The site on this SnoaL-like domain protein from Bacteroidota poses a problem of mixed chemistry. Strands with exposed backbone and many polar side chains run beside a helix bearing phenylalanine and small residues. A binder must replace the water around the polar groups with hydrogen bonds of its own while fitting closely against the nonpolar ones.

Target sequence: MNTTMTSKDAVAGFFSAFGSGDFEGVLNAFDDNVKIVAVREGALQEGSLYGTYEGREGLQAFLSGMGSEFNTQAFDVANVMGEGNVAFANGSFTHEIKKTGKLFSSDWALMCVVENGKIKEYHFFEDSQSYTEANQ

The starting binder is an antibody Fv: VH: EVQLLESGGGLVQPGGSLRLSCAASGFYVLNQPMGWVRQAPGKGLEWVSSIIGKEGTTYYADSVKGRFTISRDNSKNTLYLQMNSLRAEDTAVYYCAKQAIKDDTFFIDYWGQGTLVTVSS VL: DIQMTQSPSSLSASVGDRVTITCRASQYIDSALNWYQQKPGKAPKLLIYSASRLQSGVPSRFSGSGSGTDFTLTISSLQPEDFATYYCQQGYEKPLTFGQGTKVEIK

The two are predicted to dock like this:
């Protein structure tokens, strides 16, 4: 157990890797058995990124899906906070939706559960109406 | 706090080359649209180039296409402008620009102090 | 390309005056119009984005209005530190384009 790494530090480290283009650092921020919820829990549906992704395969599918559907234009991290093994973050983004060419902008929030310095649970929240509209 | 520090300006002969650098802090250059805006002595502002998105799509003003190349080094959090085949009309102060997108509007929310490029024969 | 035309190109005013600067786009740009202030020897500074949104830290005497093609920057009561050159800029499409500037001078 890494007793010097807080849940806040683990999530901040993820955003640092994300923001510096450190793909290995992004992958290494997650536990091997991570559960990722993109907005809604449930089975992945064709044409949508929303759903539950599990384990290393799920993590790679989540990252691949984002890269195939979005060309992120701006991504802002406003706050990262943590208490115990739970961390929250918020911010805003603008993605270009590759299939439509439309911009999808949203505020976002992230809840993570961190264990042994790794993100074990990851739930990302955004404006799902705007996502749907930008994909039409 | 956002800071942008340009360097690499100077005196150069027509046809020469310079590389401008912009060291950024307080944000990640990969996460924001970044660009260059120039101002010739006594003149107004002219957009030069932008690099936008995680895939790094580049855009150039017609006056610099084929001669200037914008790039970034995400691990050093640094933006670059490679300027080749310089001409007298390229003489200007070059500003590093952090851009933002709100309400489907692109704007520049932070500017560097500028670095002077003088092209003279 | 979208051309931006500012009016007037210069003006003289006294401290306390109400100052109005206009900016016209050559085509529809919705509310995608931004205003910058530049003092001699300094970098520009953002004042207003999206036509009317005041940037953090900018005094409330600055305001912006307009949509479509016609936009206005207003300084309600001019202060000594407001003598500068002001630029509008459209952020609707690339290439991003600026107005030619409006110089505000002491009368």
């Amino acid at each position: 157990m890494n007793t010097t790494m807080t849940s806040k530090d683990a999530v901040a480290g993820f955003f640092s890797a994300f923001g510096s283009g450190d793909f290995e650092g992004v992958l290494n921020a997650f536990d091997d058995n991570v559960k990722i919820v993109a907005v809604r829990e449930g089975a992945l549906q064709e044409g949508s990124l929303y759903g539950t992704y599990e384990g290393r395969e799920g993590l790679q599918a989540f990252l691949s899906g984002m890269g195939s559907e979005f060309n992120t234009q701006a991504f802002d991290v406003a706050n990262v906070m943590g208490e115990g093994n739970v961390a929250f973050a918020n911010g805003s983004f603008t993605h270009e939706i590759k299939k439509t060419g439309k911009l999808f902008s949203s505020d976002w929030a992230l809840m993570c559960v961190v264990e042994n310095g790794k993100i074990k649970e990851y739930h990302f929240f955004e404006d799902s109406q705007s996502y749907t509209e930008a994909n039409q | 706090e956002v800071q942008l520090l340009e360097s690499g300006g100077g005196l150069v002969q027509p046809g020469g080359s310079l590389r401008l650098s912009c060291a950024a802090s307080g944000f990640y250059v990969l996460n924001q649209p970044m660009g260059w805006v120039r101002q010739a002595p006594g003149k107004g502002l002219e957009w030069v180039s932008s690099i936008i998105g995680k895939e790094g799509t580049t855009y150039y003003a017609d006056s610099v296409k084929g001669r200037f190349t914008i790039s970034r080094d995400n691990s050093k959090n640094t933006l670059y402008l490679q300027m080749n085949s310089l001409r007298a009309e390229d003489t200007a102060v070059y500003y590093c620009a952090k851009q933002a997108i709100k309400d489907d509007t692109f704007f520049i929310d932070y500017w560097g102090q500028g670095t002077l490029v003088t092209v003279s024969s | 390309d979208i051309q931006m035309t500012q009016s007037p190109s210069s003006l003289s005013a006294s401290v306390g005056d109400r100052v109005t600067i206009t900016c016209r786009a050559s085509q529809y740009i919705d509310s995608a119009l931004n205003w910058y202030q530049q003092k001699p020897g300094k970098a520009p500074k953002l004042l207003i984005y999206s036509a009317s949104r005041l940037q953090s830290g900018v005094p409330s005497r600055f305001s912006g209005s307009g949509s479509g093609t016609d936009f206005t920057l207003t300084i309600s009561s001019l202060q000594p530190e407001d003598f500068a050159t002001y630029y509008c800029q459209q952020g609707y499409e690339k290439p991003l384009t600026f107005g030619q500037g409006t110089k505000v001078e002491i009368k």

Residues are numbered sequentially along each chain, not by an antibody scheme. All structures and outcomes here are computed, and none has been tested at the bench. Each design is compared with its parent, the best design up to that point.

The first design combines heavy-chain E55R and I101D. In CDR-H2, E55 forms a salt bridge with target K98 and meets target N71 through contact and a backbone hydrogen bond. I101, in CDR-H3, rests on target Q73 and T94. The pair is predicted to be severely damaging, and no reliable pose emerges. Arginine would face a like charge, and aspartate would be costly to bury where isoleucine sat, so either could be responsible.

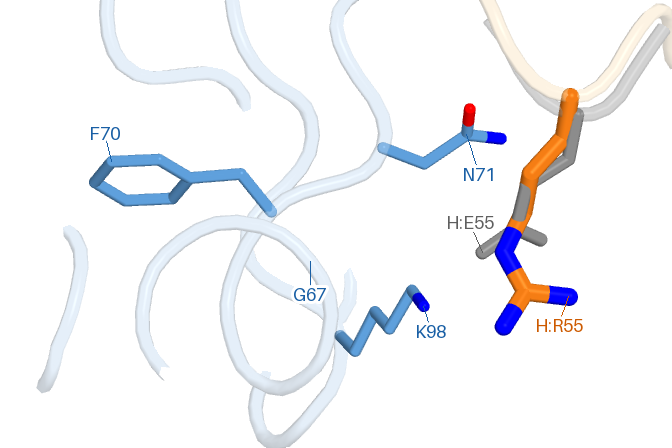
Heavy-chain E55R, overlaid on the parent's pose near target N71 and K98, with the old side chain gray, the new one orange and target residues blue. Here and below, any dashes link polar atoms that lie close in one sampled model; some don't hold up in repeat predictions, and the text doesn't count them.

Heavy-chain Y28S and N31K both alter CDR-H1. Y28 covers target S16 and G19 and hydrogen-bonds to S16, while N31 lies against target F75 and pairs with its backbone. The result is a large predicted loss, with the binder's placement uncertain. Serine gives up the ring's broad surface, and lysine may bring an unpaired charge to a nonpolar spot.

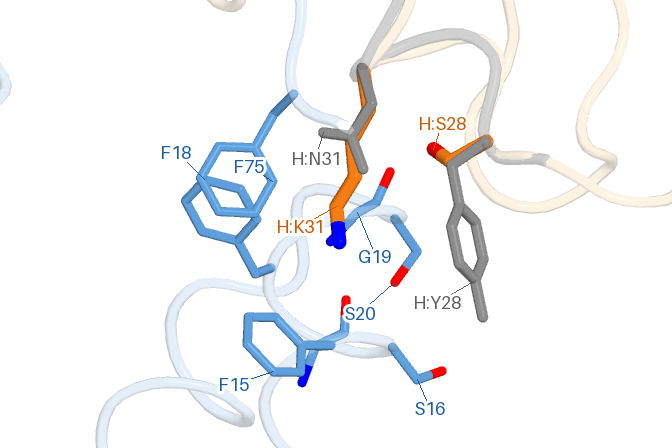
Heavy-chain N31K and Y28S, overlaid on the parent's pose near target S16, F18, G19 and F75.

Next come heavy-chain L30I, at a CDR-H1 leucine touching target G19, and I101T, at the contact with target Q73 and T94. Conservative as they look, together they are expected to hurt badly, and the model cannot settle on a complex. Isoleucine branches nearer the backbone than leucine, and threonine is smaller and more polar than isoleucine; either might spoil a close fit.

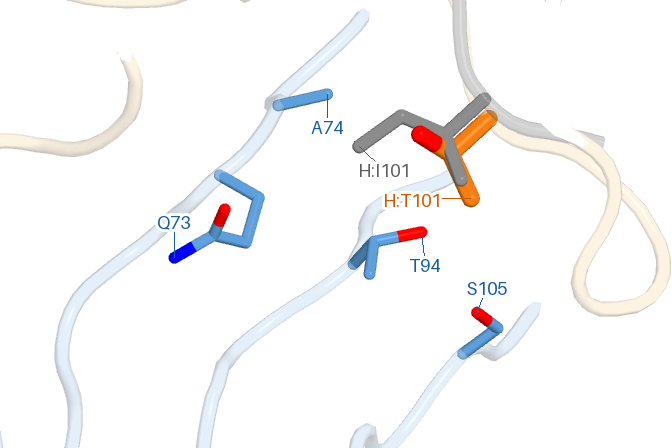
Heavy-chain I101T with target Q73, A74, T94 and S105.

Heavy-chain L30H changes only the leucine over target G19. This design is far less likely to bind, by the model, and has no dependable pose. Glycine lets a neighbor approach the helix closely, and a rigid, polar ring probably fits that space poorly.

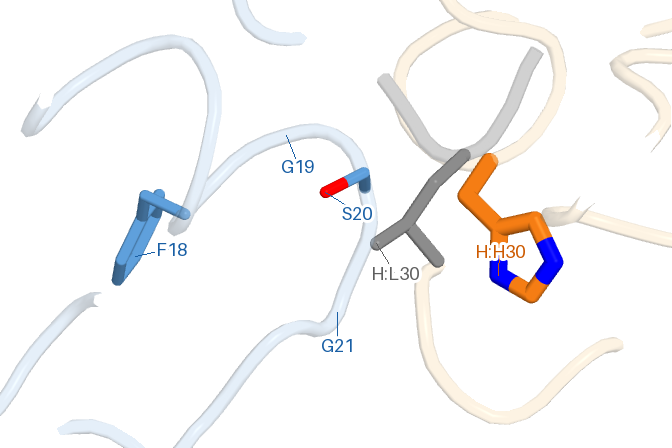
Heavy-chain L30H beside target F18, G19, S20 and G21.

Heavy-chain K54E is paired with I101M. K54, in CDR-H2, touches target T72 and uses its backbone to hydrogen-bond with N71 and T72; I101 lies on target Q73 and T94. The outcome is a predicted loss. Both new residues keep the same partners, so the contacts do not explain it.

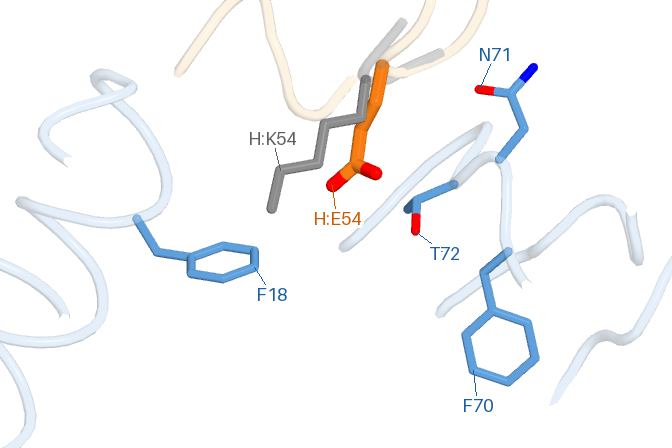
Heavy-chain K54E with target F18, F70, N71 and T72.

Heavy-chain Y28F removes the hydroxyl from the tyrosine bonded to target S16, and D104T replaces a CDR-H3 aspartate that grazes target L103. The pair is predicted to be tolerated, with no clear change, and the parent stays. F28 still covers target S16 and G19 without the hydrogen bond, and T104 settles against L103. The ring may matter more than its hydroxyl, although a gain at one position could mask a loss at the other.

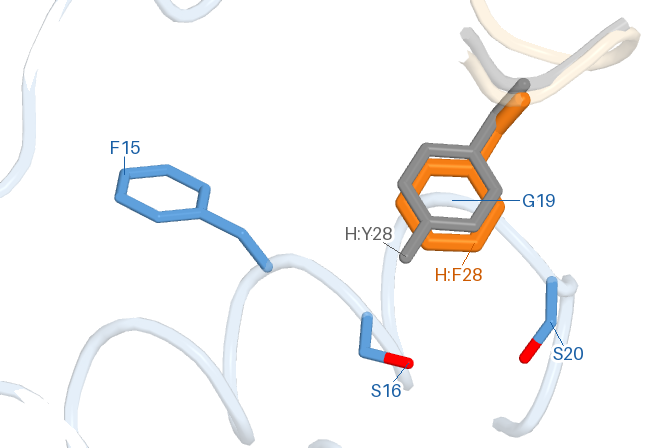
Heavy-chain Y28F with target F15, S16, G19 and S20.

Heavy-chain Y28D replaces the same ring over target S16 and G19, while P33G removes a CDR-H1 proline that brushes target Q73 and A74. A large loss is predicted, and no trustworthy pose remains. As with serine, losing the aromatic surface is a plausible cause, though glycine may also loosen the loop.

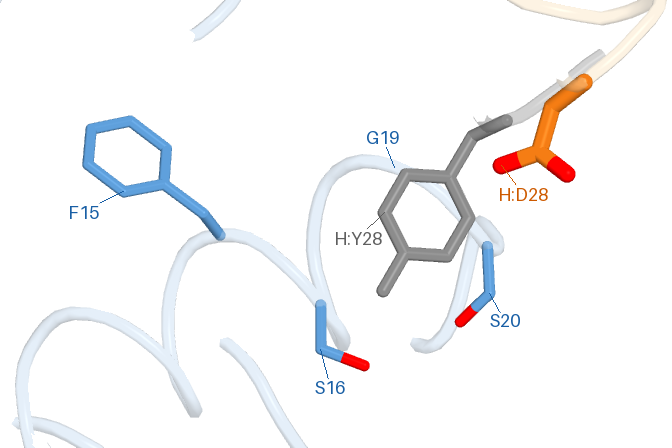
Heavy-chain Y28D with target F15, S16, G19 and S20.

Heavy-chain P33G appears again with G53A, at a CDR-H2 glycine in faint contact with target N71, T72 and Q73. This combination is expected to hurt. G33 gains a backbone hydrogen bond to target Q73, A53 bonds to T72 and touches T72 and Q73, and heavy-chain F106 reaches target L103. However, heavy-chain K54 and E55 lose their backbone bonds to the strand, suggesting that the loop shifts into a poorer arrangement.

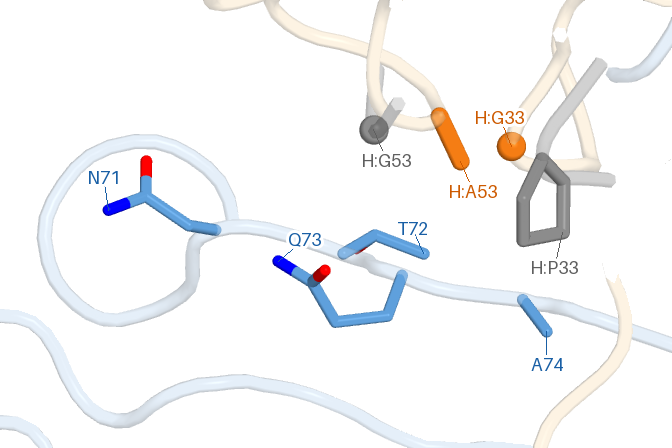
Heavy-chain G53A and P33G with target N71, T72, Q73 and A74.

Heavy-chain K54L replaces the lysine that touches target T72 and bonds through its backbone to N71 and T72. The substitution is predicted to be advantageous, and this design becomes the parent. Leucine keeps those interactions and adds contact with target F18. A nonpolar side chain probably suits this aromatic neighbor better than either lysine or glutamate.

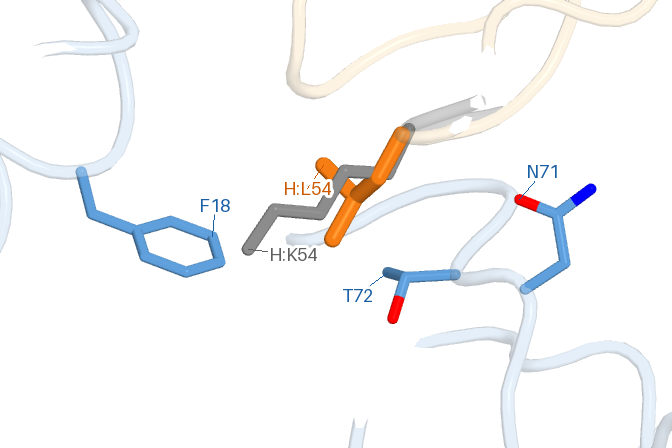
Heavy-chain K54L with target F18, N71 and T72.

On this parent, heavy-chain L30Q alters the contact with target G19, and E55Q alters the residue that meets target N71 and K98. The design is much less likely to bind, by the model, which cannot place it with confidence. One glutamine makes a nonpolar contact polar and the other cannot form the salt bridge; their effects are not separable.

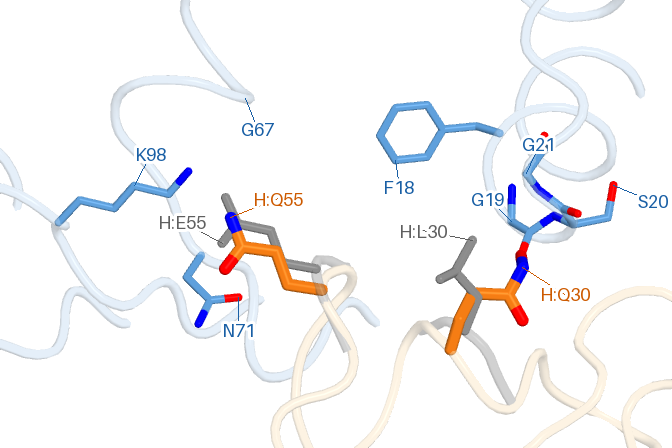
Heavy-chain E55Q and L30Q with target residues including G19, N71 and K98.

Heavy-chain E55S and I101P revisit the partner of target K98 and the contact with target Q73 and T94. They are predicted to be severely damaging, leaving the pose unresolved. Serine lacks glutamate's charge and reach, while proline may distort CDR-H3.

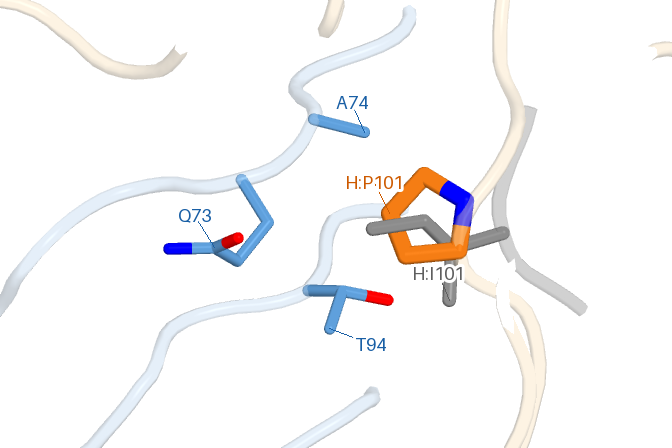
Heavy-chain I101P with target Q73, A74 and T94.

Heavy-chain L30G removes the side chain lying on target G19. This is expected to hurt. A pose survives, with G30 only skimming G19 and heavy-chain framework residue N74 regaining a contact with target S20 seen in the starting design. The loss is milder than with histidine, so an empty space may cost less than an ill-fitting group.

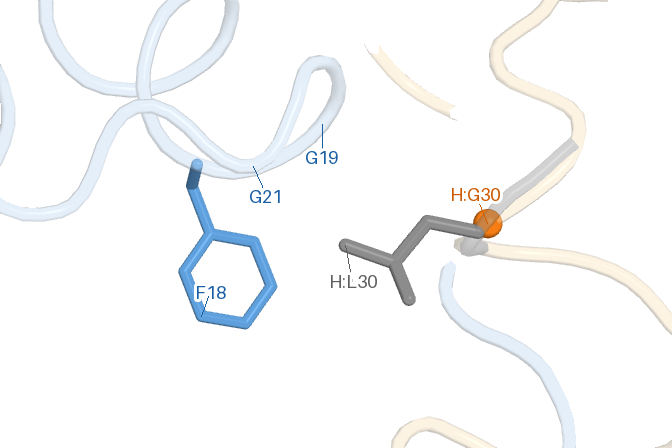
Heavy-chain L30G with target F18, G19 and G21.

Heavy-chain D104K is combined with light-chain P95T. D104 lightly touches target L103 and S105, and P95, in CDR-L3, has no lasting target contact. This is a predicted gain, and both substitutions pass into the new parent. K104 lies against target L103, and heavy-chain I101 extends to target A74. T95 stays clear of the target, but neighboring light-chain K94 now hydrogen-bonds to target Q73 and forms a salt bridge with E96. Removing proline may free K94, and lysine's long hydrocarbon stem may suit L103, but neither substitution is tested alone.

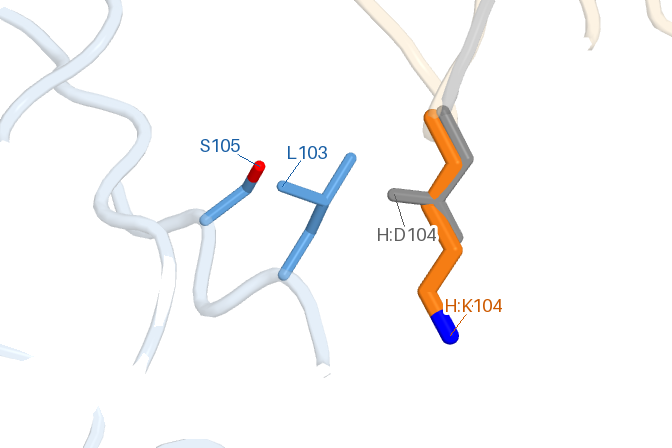
Heavy-chain D104K with target L103 and S105.

Heavy-chain N31L is combined with F107L. In this parent, N31 touches target F18 and F75 and pairs with the F75 backbone, while F107, in CDR-H3, makes no persistent target contact. The pair is expected to help, and both are kept. L31 retains those interactions and also reaches target G19; L107 remains off the interface. Leucine plausibly suits the two phenylalanines better than asparagine or lysine, though an indirect effect of F107L is possible.

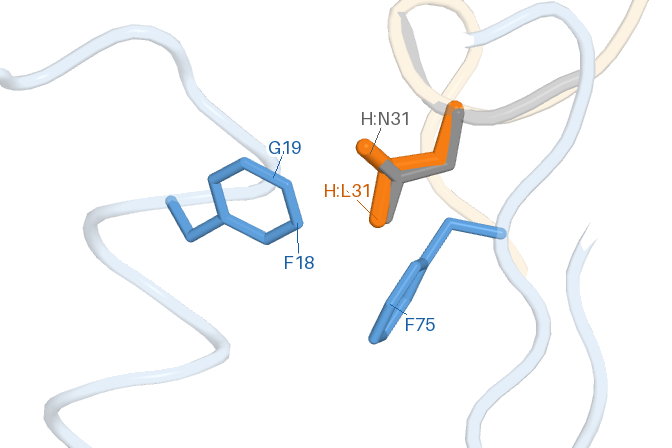
Heavy-chain N31L with target F18, G19 and F75.

The best design overall carries heavy-chain N31L, K54L, D104K and F107L with light-chain P95T. It is far more likely to bind than the start, by the model, and its predicted interface is confident.

Final sequence: VH: EVQLLESGGGLVQPGGSLRLSCAASGFYVLLQPMGWVRQAPGKGLEWVSSIIGLEGTTYYADSVKGRFTISRDNSKNTLYLQMNSLRAEDTAVYYCAKQAIKDKTFLIDYWGQGTLVTVSS VL: DIQMTQSPSSLSASVGDRVTITCRASQYIDSALNWYQQKPGKAPKLLIYSASRLQSGVPSRFSGSGSGTDFTLTISSLQPEDFATYYCQQGYEKTLTFGQGTKVEIK

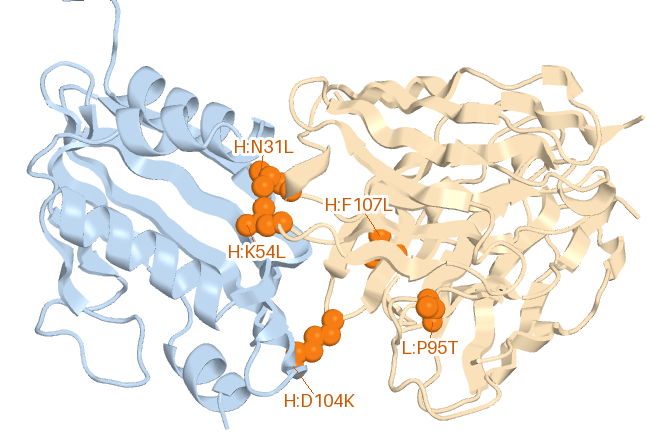
The whole final complex, with the target pale blue, the binder pale orange and side chains that differ from the start as orange spheres.

For this target, the predictions favor nonpolar cover over the helix and the nearby F75: an aromatic ring at heavy-chain 28 on target S16 and G19, and leucines at heavy-chain 30, 31 and 54 around target G19, F18 and F75. Along the strands, they favor hydrogen bonds from heavy-chain 31 and 32 to the target F75 backbone and from heavy-chain 54 to that of T72, with isoleucines at heavy-chain 52 and 101 on target Q73. Charges fit where they have partners, heavy-chain E55 with target K98 and light-chain K94 with target E96, and lysine at heavy-chain 104 can lie along target L103.

The clearest thing to avoid is replacing heavy-chain L30, where both single substitutions are predicted losses. On the weaker evidence of paired substitutions, the predictions also disfavor small polar residues at heavy-chain 28, removing the negative charge at 55, replacing I101, and changing P33 or G53, where new contacts can come at the expense of existing backbone bonds.